# A Nanobody Against an mRNA Interferase

A phenylalanine ring sits on a helix of our target, a bacterial mRNA interferase, with charged side chains on either side. How should a nanobody cover such a surface? Every structure and binding change here is computed by a model, and nothing is measured.

The target: MGPHHLGGLEVSYPKRGEIYWINLDPTIGSEIKKVRPCIIISPDAANQSGPLVIVAPITKVEGKKVFFHEIHLPKGTANFPHDSKIKVFQLRCIDKKRIQGKKIGTLPEDLLEFLNEKIRIVTGLY

The starting nanobody: DVQLQASGGGSVQAGGSLRLSCVASQNLSSLDSVGWYRQVPGSQRERVALIVDGFIMYAGSVEGRFTISRDNAKNSIYLQMNNLKPEDSAVYYCRAFRGRFYWGQGTQVTVSS

Predicted complex (target, then binder):
Amino acid sequence: MGPHHLGGLEVSYPKRGEIYWINLDPTIGSEIKKVRPCIIISPDAANQSGPLVIVAPITKVEGKKVFFHEIHLPKGTANFPHDSKIKVFQLRCIDKKRIQGKKIGTLPEDLLEFLNEKIRIVTGLY
Amino acid sequence: DVQLQASGGGSVQAGGSLRLSCVASQNLSSLDSVGWYRQVPGSQRERVALIVDGFIMYAGSVEGRFTISRDNAKNSIYLQMNNLKPEDSAVYYCRAFRGRFYWGQGTQVTVSS
């Protein structure tokens, strides 16, 4: 079921690679919490047709070490004002209602493809 | 910028072997993802083999027959292709990631029955 079934109007939806502020609370333990920038990683067909998306949170860089389950986003990438990292291991399925506000930016295509490689690693599909 | 130079392509009979080489202009340790893709005319490039942070990934169609390796001292990435089949015929490209993807020139592999 696509957006064309919603009263004959095309409905805007979060697209893979787009970045939004997302309320991740509540959480437990080491789960990333608070309102954070998150990148949409679920496929557009799913993002269009239902209430859920899968995301990876983005945090500021603390120290300079980048682990295999992280991707460094240099300052200025996708409009971020600070060096940041995508926390690929912290994938989370969330309801679109958690999305706050408009798109912040879009991950460049090459970084999105590199993210695909990291997703395969963190999900054991290697 | 990263420059990549691939070589080692050629013509072989089915069941034969070839070894592709790719020399990088940067130290391999500075490249976050390295590997090989191939392309048949009219199709998109497809993944053959990658090394990402020490993790190795193969396309299902080549697993067990192809081996990717790297030699940091020679700044080189290799693809050992054994038990070649006609369906392996393609232009092979090496690729590396350092902030973005860089591609080598292709090297033709032709496998005849």

Numbering runs sequentially along each chain, without an antibody scheme. That ring is the target's Phe114, flanked by Asp110, Leu111, Glu113, Glu117, Lys118, Arg120 and Ile121, while its loops supply Phe68 and Tyr126. Substitutions are always in the nanobody, and each candidate is compared with the reference, the best design so far.

## Around the target's Phe114 and Glu117

We begin in CDR3, with leucine in place of Phe97 and serine in place of Phe101. Predicted binding is sharply reduced. Both original rings rest against the target's Asp110 and Phe114, with Phe97 also reaching Leu111 and Phe101 reaching Glu113. Without them the model cannot place the nanobody reliably, perhaps because too much packing surface is gone.

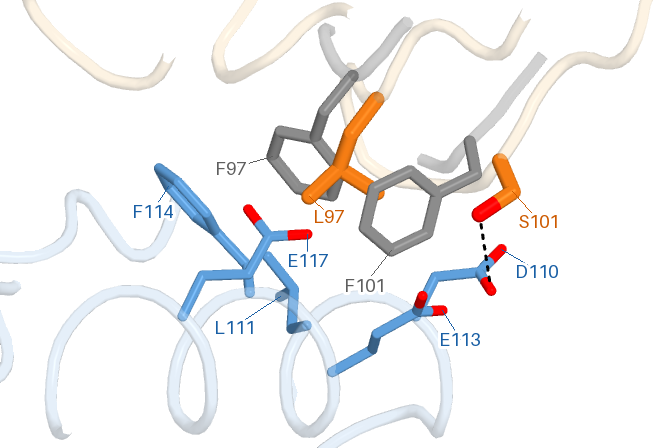
Leu97 and Ser101 near the target's Asp110, Leu111, Glu113 and Phe114, with old side chains gray, new ones orange and target residues blue. These views use one predicted model apiece and draw its polar contacts as dashes; some don't hold up in repeat predictions, and the text doesn't count them.

Next comes methionine in place of Asp32 in CDR1, with glutamate in place of Leu50 in CDR2. Predicted binding is greatly reduced. Met32 still touches the target's Phe114, but Glu50 brings negative charge to the target's Glu117, where leucine simply packed. The nanobody's Ser33 also loses its hydrogen bond to that glutamate. Repulsion is a plausible cause.

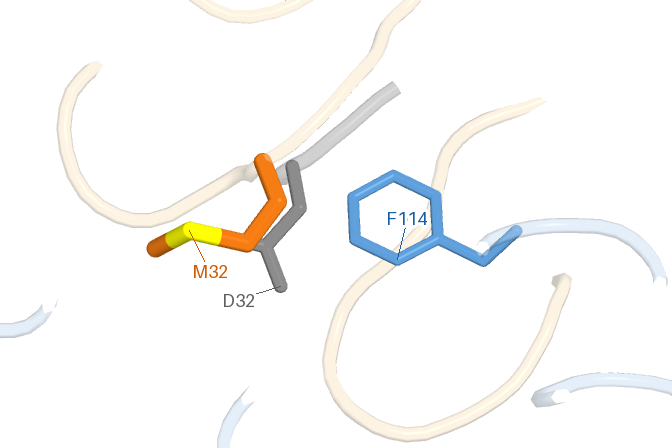
Methionine in place of Asp32, beside the target's Phe114.

With serine in place of Asp32 and histidine in place of Leu50, predicted binding is essentially unchanged. Ser32 keeps the contact with the target's Phe114, and His50 both packs against and hydrogen-bonds to Glu117. A donor seems acceptable beside this acid, though some packing elsewhere is lost, and the reference stays.

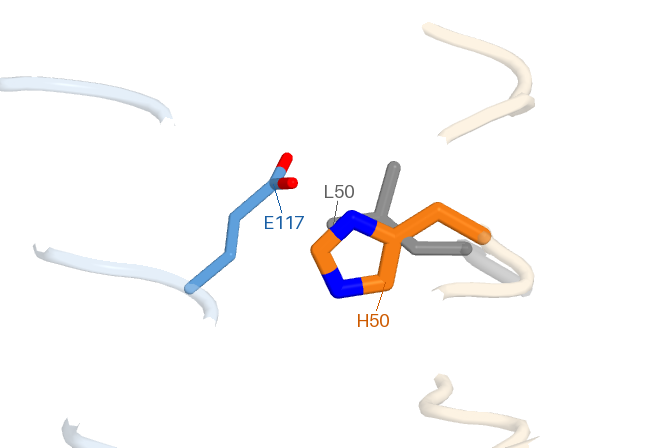
Histidine in place of Leu50, beside the target's Glu117.

## CDR2 and the target's Tyr126

Now take glutamine in place of Gly54 and arginine in place of Met57. Predicted binding is improved, and this pair is carried forward in a new reference. Position 54 has no lasting target contact either way. Arg57 preserves methionine's packing against the target's Arg120 and Tyr126 and adds a salt bridge to Glu117, which the nanobody's Ser33 and Arg95 release. That bridge may outweigh the like charge of Arg120, although neither substitution is tested alone.

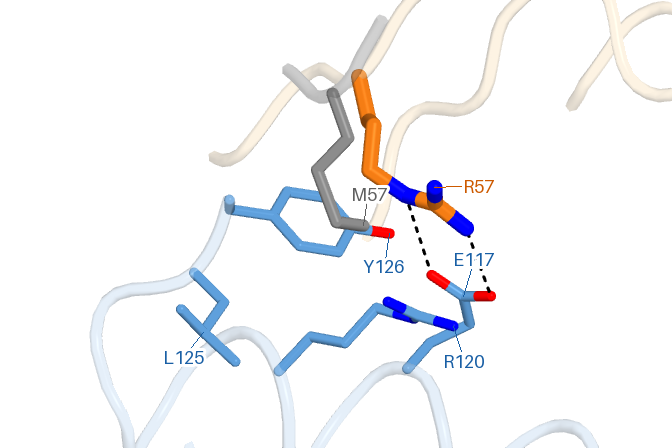
Arginine in place of Met57, among the target's Glu117, Arg120 and Tyr126.

Tryptophan in place of Phe55, with glycine in place of Arg57, leaves predicted binding much reduced. Trp55 meets the same target residues as phenylalanine: Phe68, Ile121 and Tyr126. Glycine, with no side chain, gives up arginine's packing and salt bridge. The nanobody's Asp53 and Arg95 lose their bridges too, suggesting a wider disturbance.

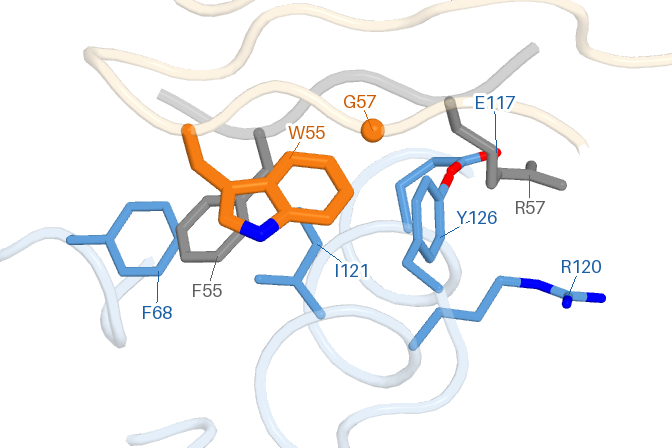
Trp55 and Gly57 with the target's Phe68, Glu117, Ile121 and Tyr126.

## Both ends of the target's helix

What about leucine in place of both Asp32 and Phe101? Predicted binding is sharply reduced. In the reference, Asp32 touches the target's Phe114, while Phe101 lies against Asp110 and Glu113 and hydrogen-bonds to Asp110 through its backbone. No dependable pose emerges for the candidate, so we cannot say which contacts fail.

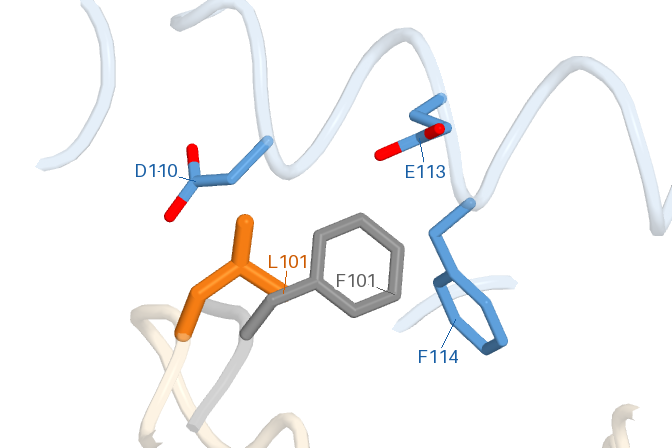
Leucine in place of Phe101, near the target's Asp110, Glu113 and Phe114.

For tyrosine in place of Arg57 and valine in place of Gly99 in CDR3, predicted binding is greatly reduced. Tyr57 packs against the target's Ile121 and Tyr126, but an uncharged ring cannot form arginine's salt bridge to Glu117. Gly99 only grazed the target's Leu111, and valine's contacts are similarly faint.

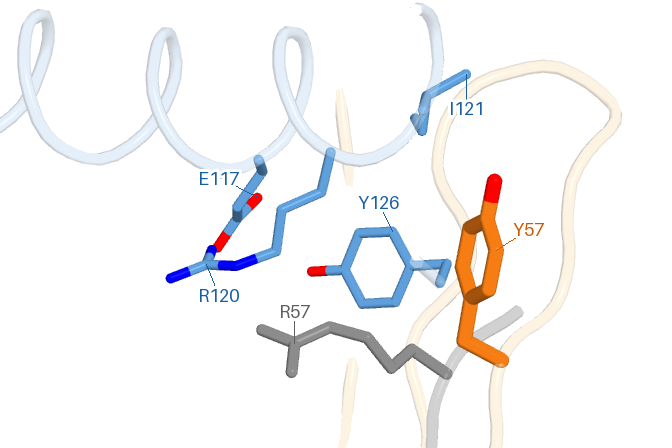
Tyrosine in place of Arg57, with the target's Glu117, Arg120, Ile121 and Tyr126.

Combine tryptophan in place of Phe55 with isoleucine in place of Phe101, and predicted binding is heavily reduced. One phenylalanine sat among the target's Phe68, Ile121 and Tyr126, the other against Asp110 and Glu113. The new pose is too uncertain to tell whether the bulkier ring or the branched chain matters more.

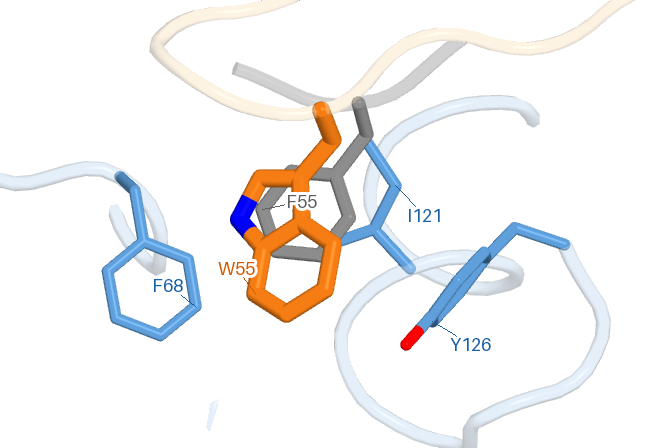
Tryptophan in place of Phe55, near the target's Phe68, Ile121 and Tyr126.

Isoleucine in place of Leu50, alongside valine in place of Gly99, leaves predicted binding about the same, and the reference stands. Ile50 lies against the target's Glu117 as leucine did, and Val99 reaches the target's Pro74. Since valine appears tolerable here, the earlier loss with Tyr57 probably owes more to removing arginine.

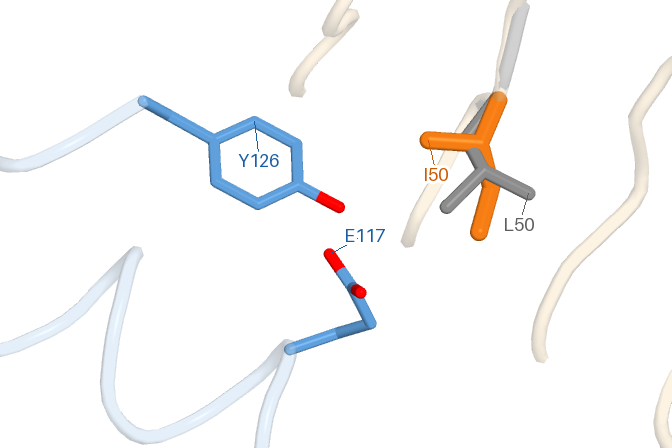
Isoleucine in place of Leu50, with the target's Glu117 and Tyr126.

## The target's Asp110 and Glu113, and their neighbours

We turn to leucine in place of Ser33 and histidine in place of Arg95 in CDR3. Predicted binding is reduced. Leucine, like serine, touches the target's Phe114. Histidine, shorter than arginine and mostly neutral, loses the salt bridge to the target's Glu113 and finds no steady partner.

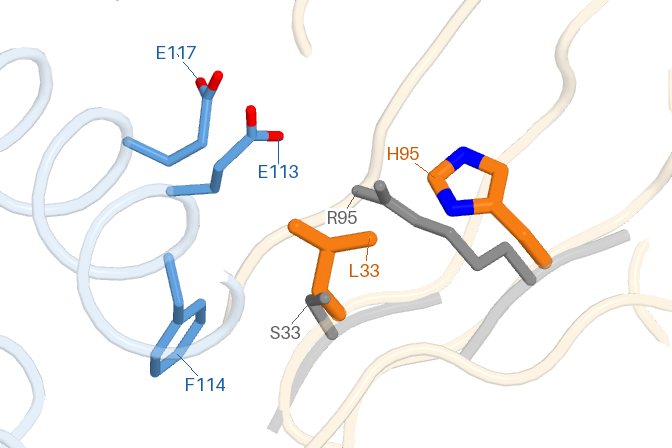
Leu33 and His95 with the target's Glu113, Phe114 and Glu117.

With asparagine in place of Asp53 and methionine in place of Phe101, predicted binding is greatly reduced. Asn53 stays against the target's Phe68, but the salt bridge to Lys118 becomes a hydrogen bond. Met101 retains phenylalanine's contacts and also reaches the target's Phe114. The lost charge may matter, as may exchanging a rigid ring for a flexible chain.

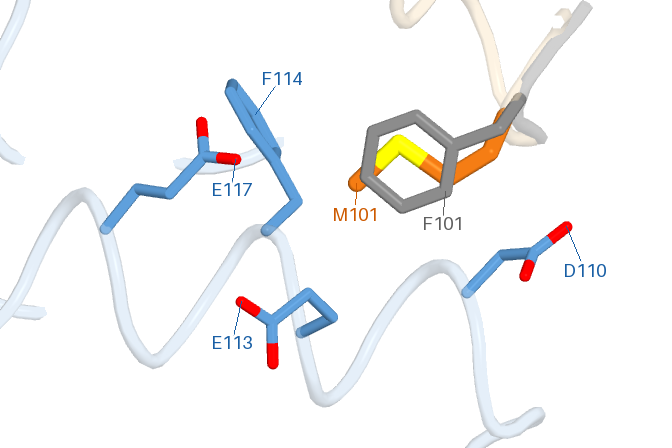
Methionine in place of Phe101, near the target's Asp110, Glu113 and Phe114.

Predicted binding is also much reduced with threonine in place of Arg57 and asparagine in place of Phe101. Thr57 keeps only the contact with the target's Tyr126. Asn101 hydrogen-bonds to the target's Asp110 and Glu113 but no longer packs against the latter, and the nanobody's Arg95 loses its bridge. New hydrogen bonds apparently cannot replace the missing packing and charge pairs.

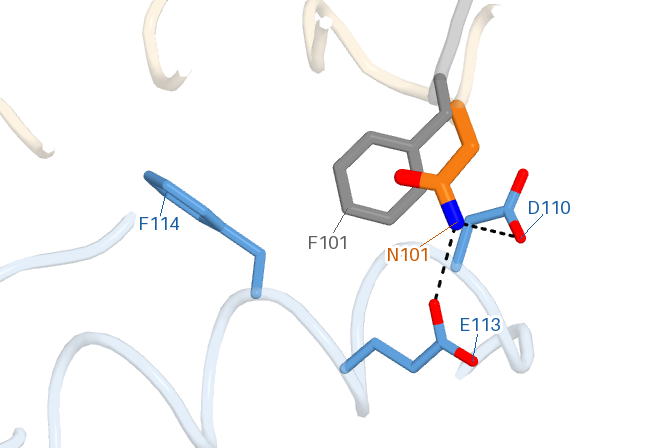
Asparagine in place of Phe101, near the target's Asp110, Glu113 and Phe114.

Consider asparagine in place of Gly99 and leucine in place of Phe101: predicted binding is sharply reduced. Asn99 reaches the target's Pro74, as the tolerated valine did. Leu101 keeps its hold on the target's Asp110 but loses Glu113, hinting that leucine covers less of the helix than a ring does.

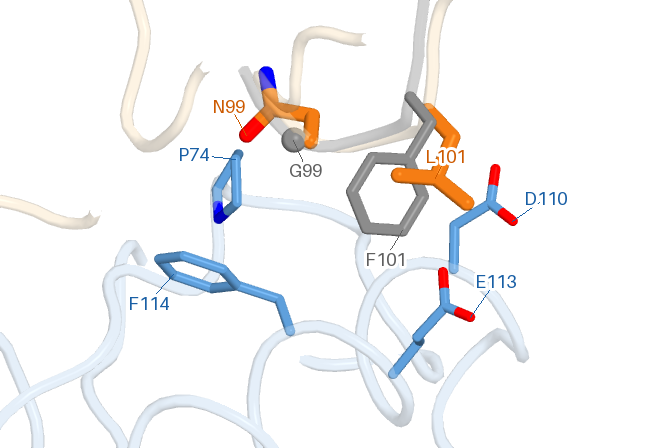
Asn99 and Leu101 with the target's Pro74, Asp110, Glu113 and Phe114.

Now pair leucine in place of Ser33 with serine in place of Arg100 in CDR3. Predicted binding is improved, and both substitutions join the reference. Leu33 offers the target's Phe114 a larger nonpolar surface than serine did. Ser100 merely brushes the target's Asp110, where arginine packed, so the contacts suggest no benefit there. We cannot divide the credit, but His95 now looks the likelier cause of the earlier loss with Leu33.

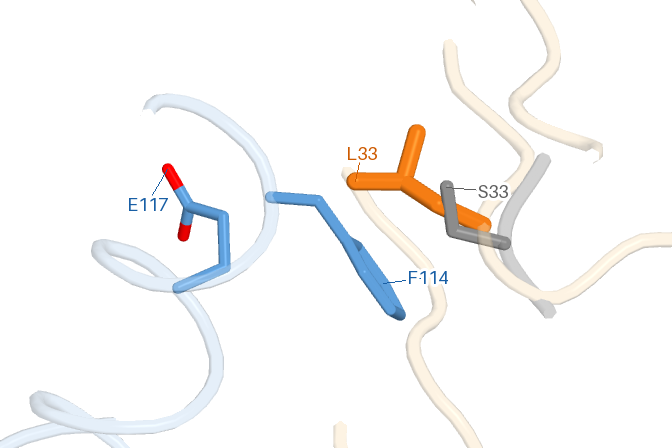
Leucine in place of Ser33, beside the target's Phe114 and Glu117.

## The aromatic and charged contacts together

Against this reference, isoleucine in place of Arg95 and leucine in place of Phe101 leave predicted binding heavily reduced. The pair removes both the charge that met the target's Glu113 and the ring lying over Asp110, Glu113 and Phe114. The model finds no convincing arrangement, so the explanation remains tentative.

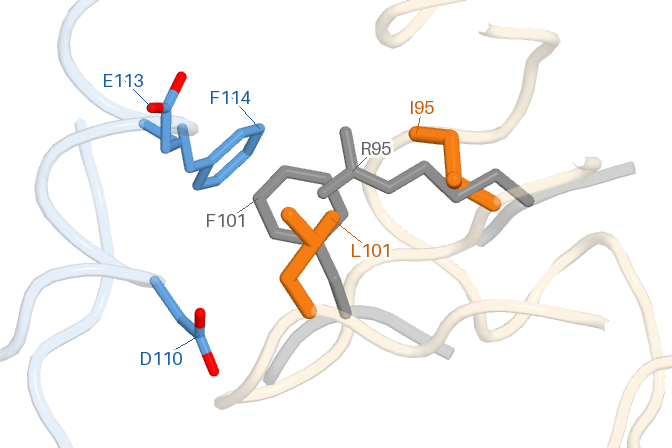
Ile95 and Leu101 near the target's Asp110, Glu113 and Phe114.

Try lysine in place of Arg57 and tyrosine in place of Phe101, and predicted binding is reduced. Tyr101 preserves phenylalanine's contacts. Lys57 keeps the target's Tyr126 and hydrogen-bonds to the backbone of its Leu125, but loses the bridge to Glu117 while remaining near the positive Arg120. The nanobody's Arg47 takes over that bridge, apparently without making up the difference.

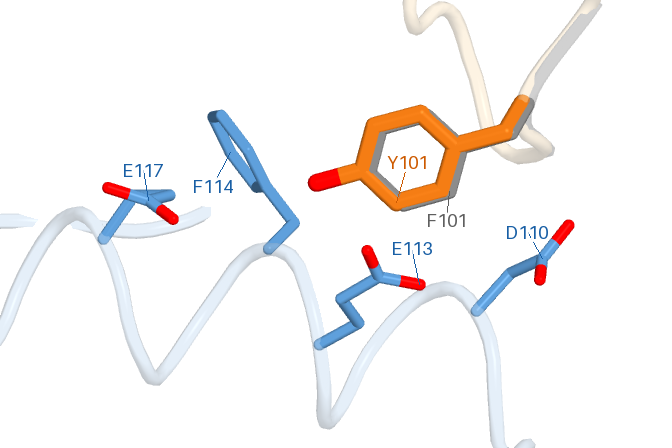
Tyrosine in place of Phe101, near the target's Asp110, Glu113 and Phe114.

With histidine in place of Leu33 and threonine in place of Asp53, predicted binding is greatly reduced. His33 still touches the target's Phe114 and Thr53 its Phe68, but threonine cannot form aspartate's salt bridge to Lys118. The nanobody's Asp32 picks up that lysine, while Phe55 slips off Phe68. Asp53 may therefore help position CDR2.

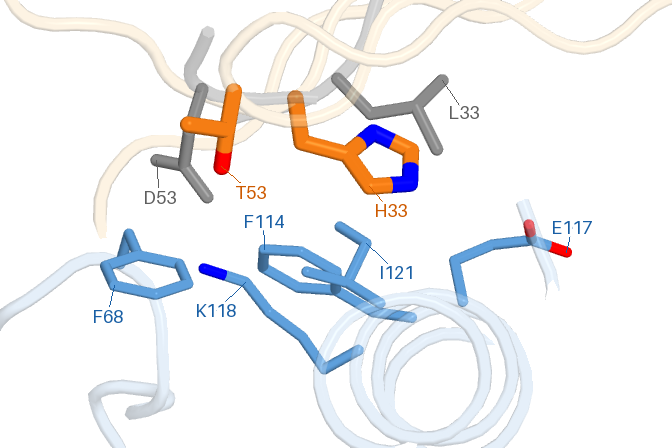
His33 and Thr53 with the target's Phe68, Phe114 and Lys118.

## What this target wants

The best design overall carries Leu33, Gln54, Arg57 and Ser100. Its predicted binding is improved over the start, and its interface is modelled with confidence.

Its sequence: DVQLQASGGGSVQAGGSLRLSCVASQNLSSLDLVGWYRQVPGSQRERVALIVDQFIRYAGSVEGRFTISRDNAKNSIYLQMNNLKPEDSAVYYCRAFRGSFYWGQGTQVTVSS

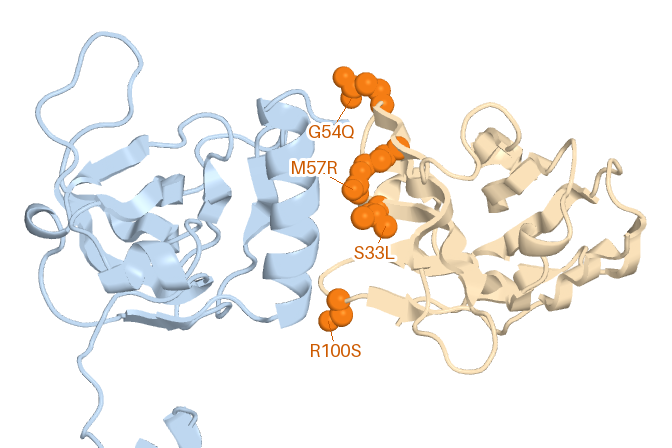
The final complex, with the target pale blue, the nanobody pale orange and side chains that differ from the start as orange spheres.

Because the substitutions come in pairs, preferences at single positions are inferences. The predictions favor nonpolar cover for the target's Phe114, from the nanobody's Leu33, Phe97 and Phe101, with Phe55 against the target's Phe68, Ile121 and Tyr126. Around that packing they favor complementary charges: Arg57 for the target's Glu117, Arg95 for Glu113 and Asp53 for Lys118.

Position 50 appears to accept leucine, isoleucine or histidine, and position 99 glycine or valine. The predictions argue against an acid facing the target's Glu117, against removing those salt bridges, and most consistently against a non-aromatic side chain at position 101.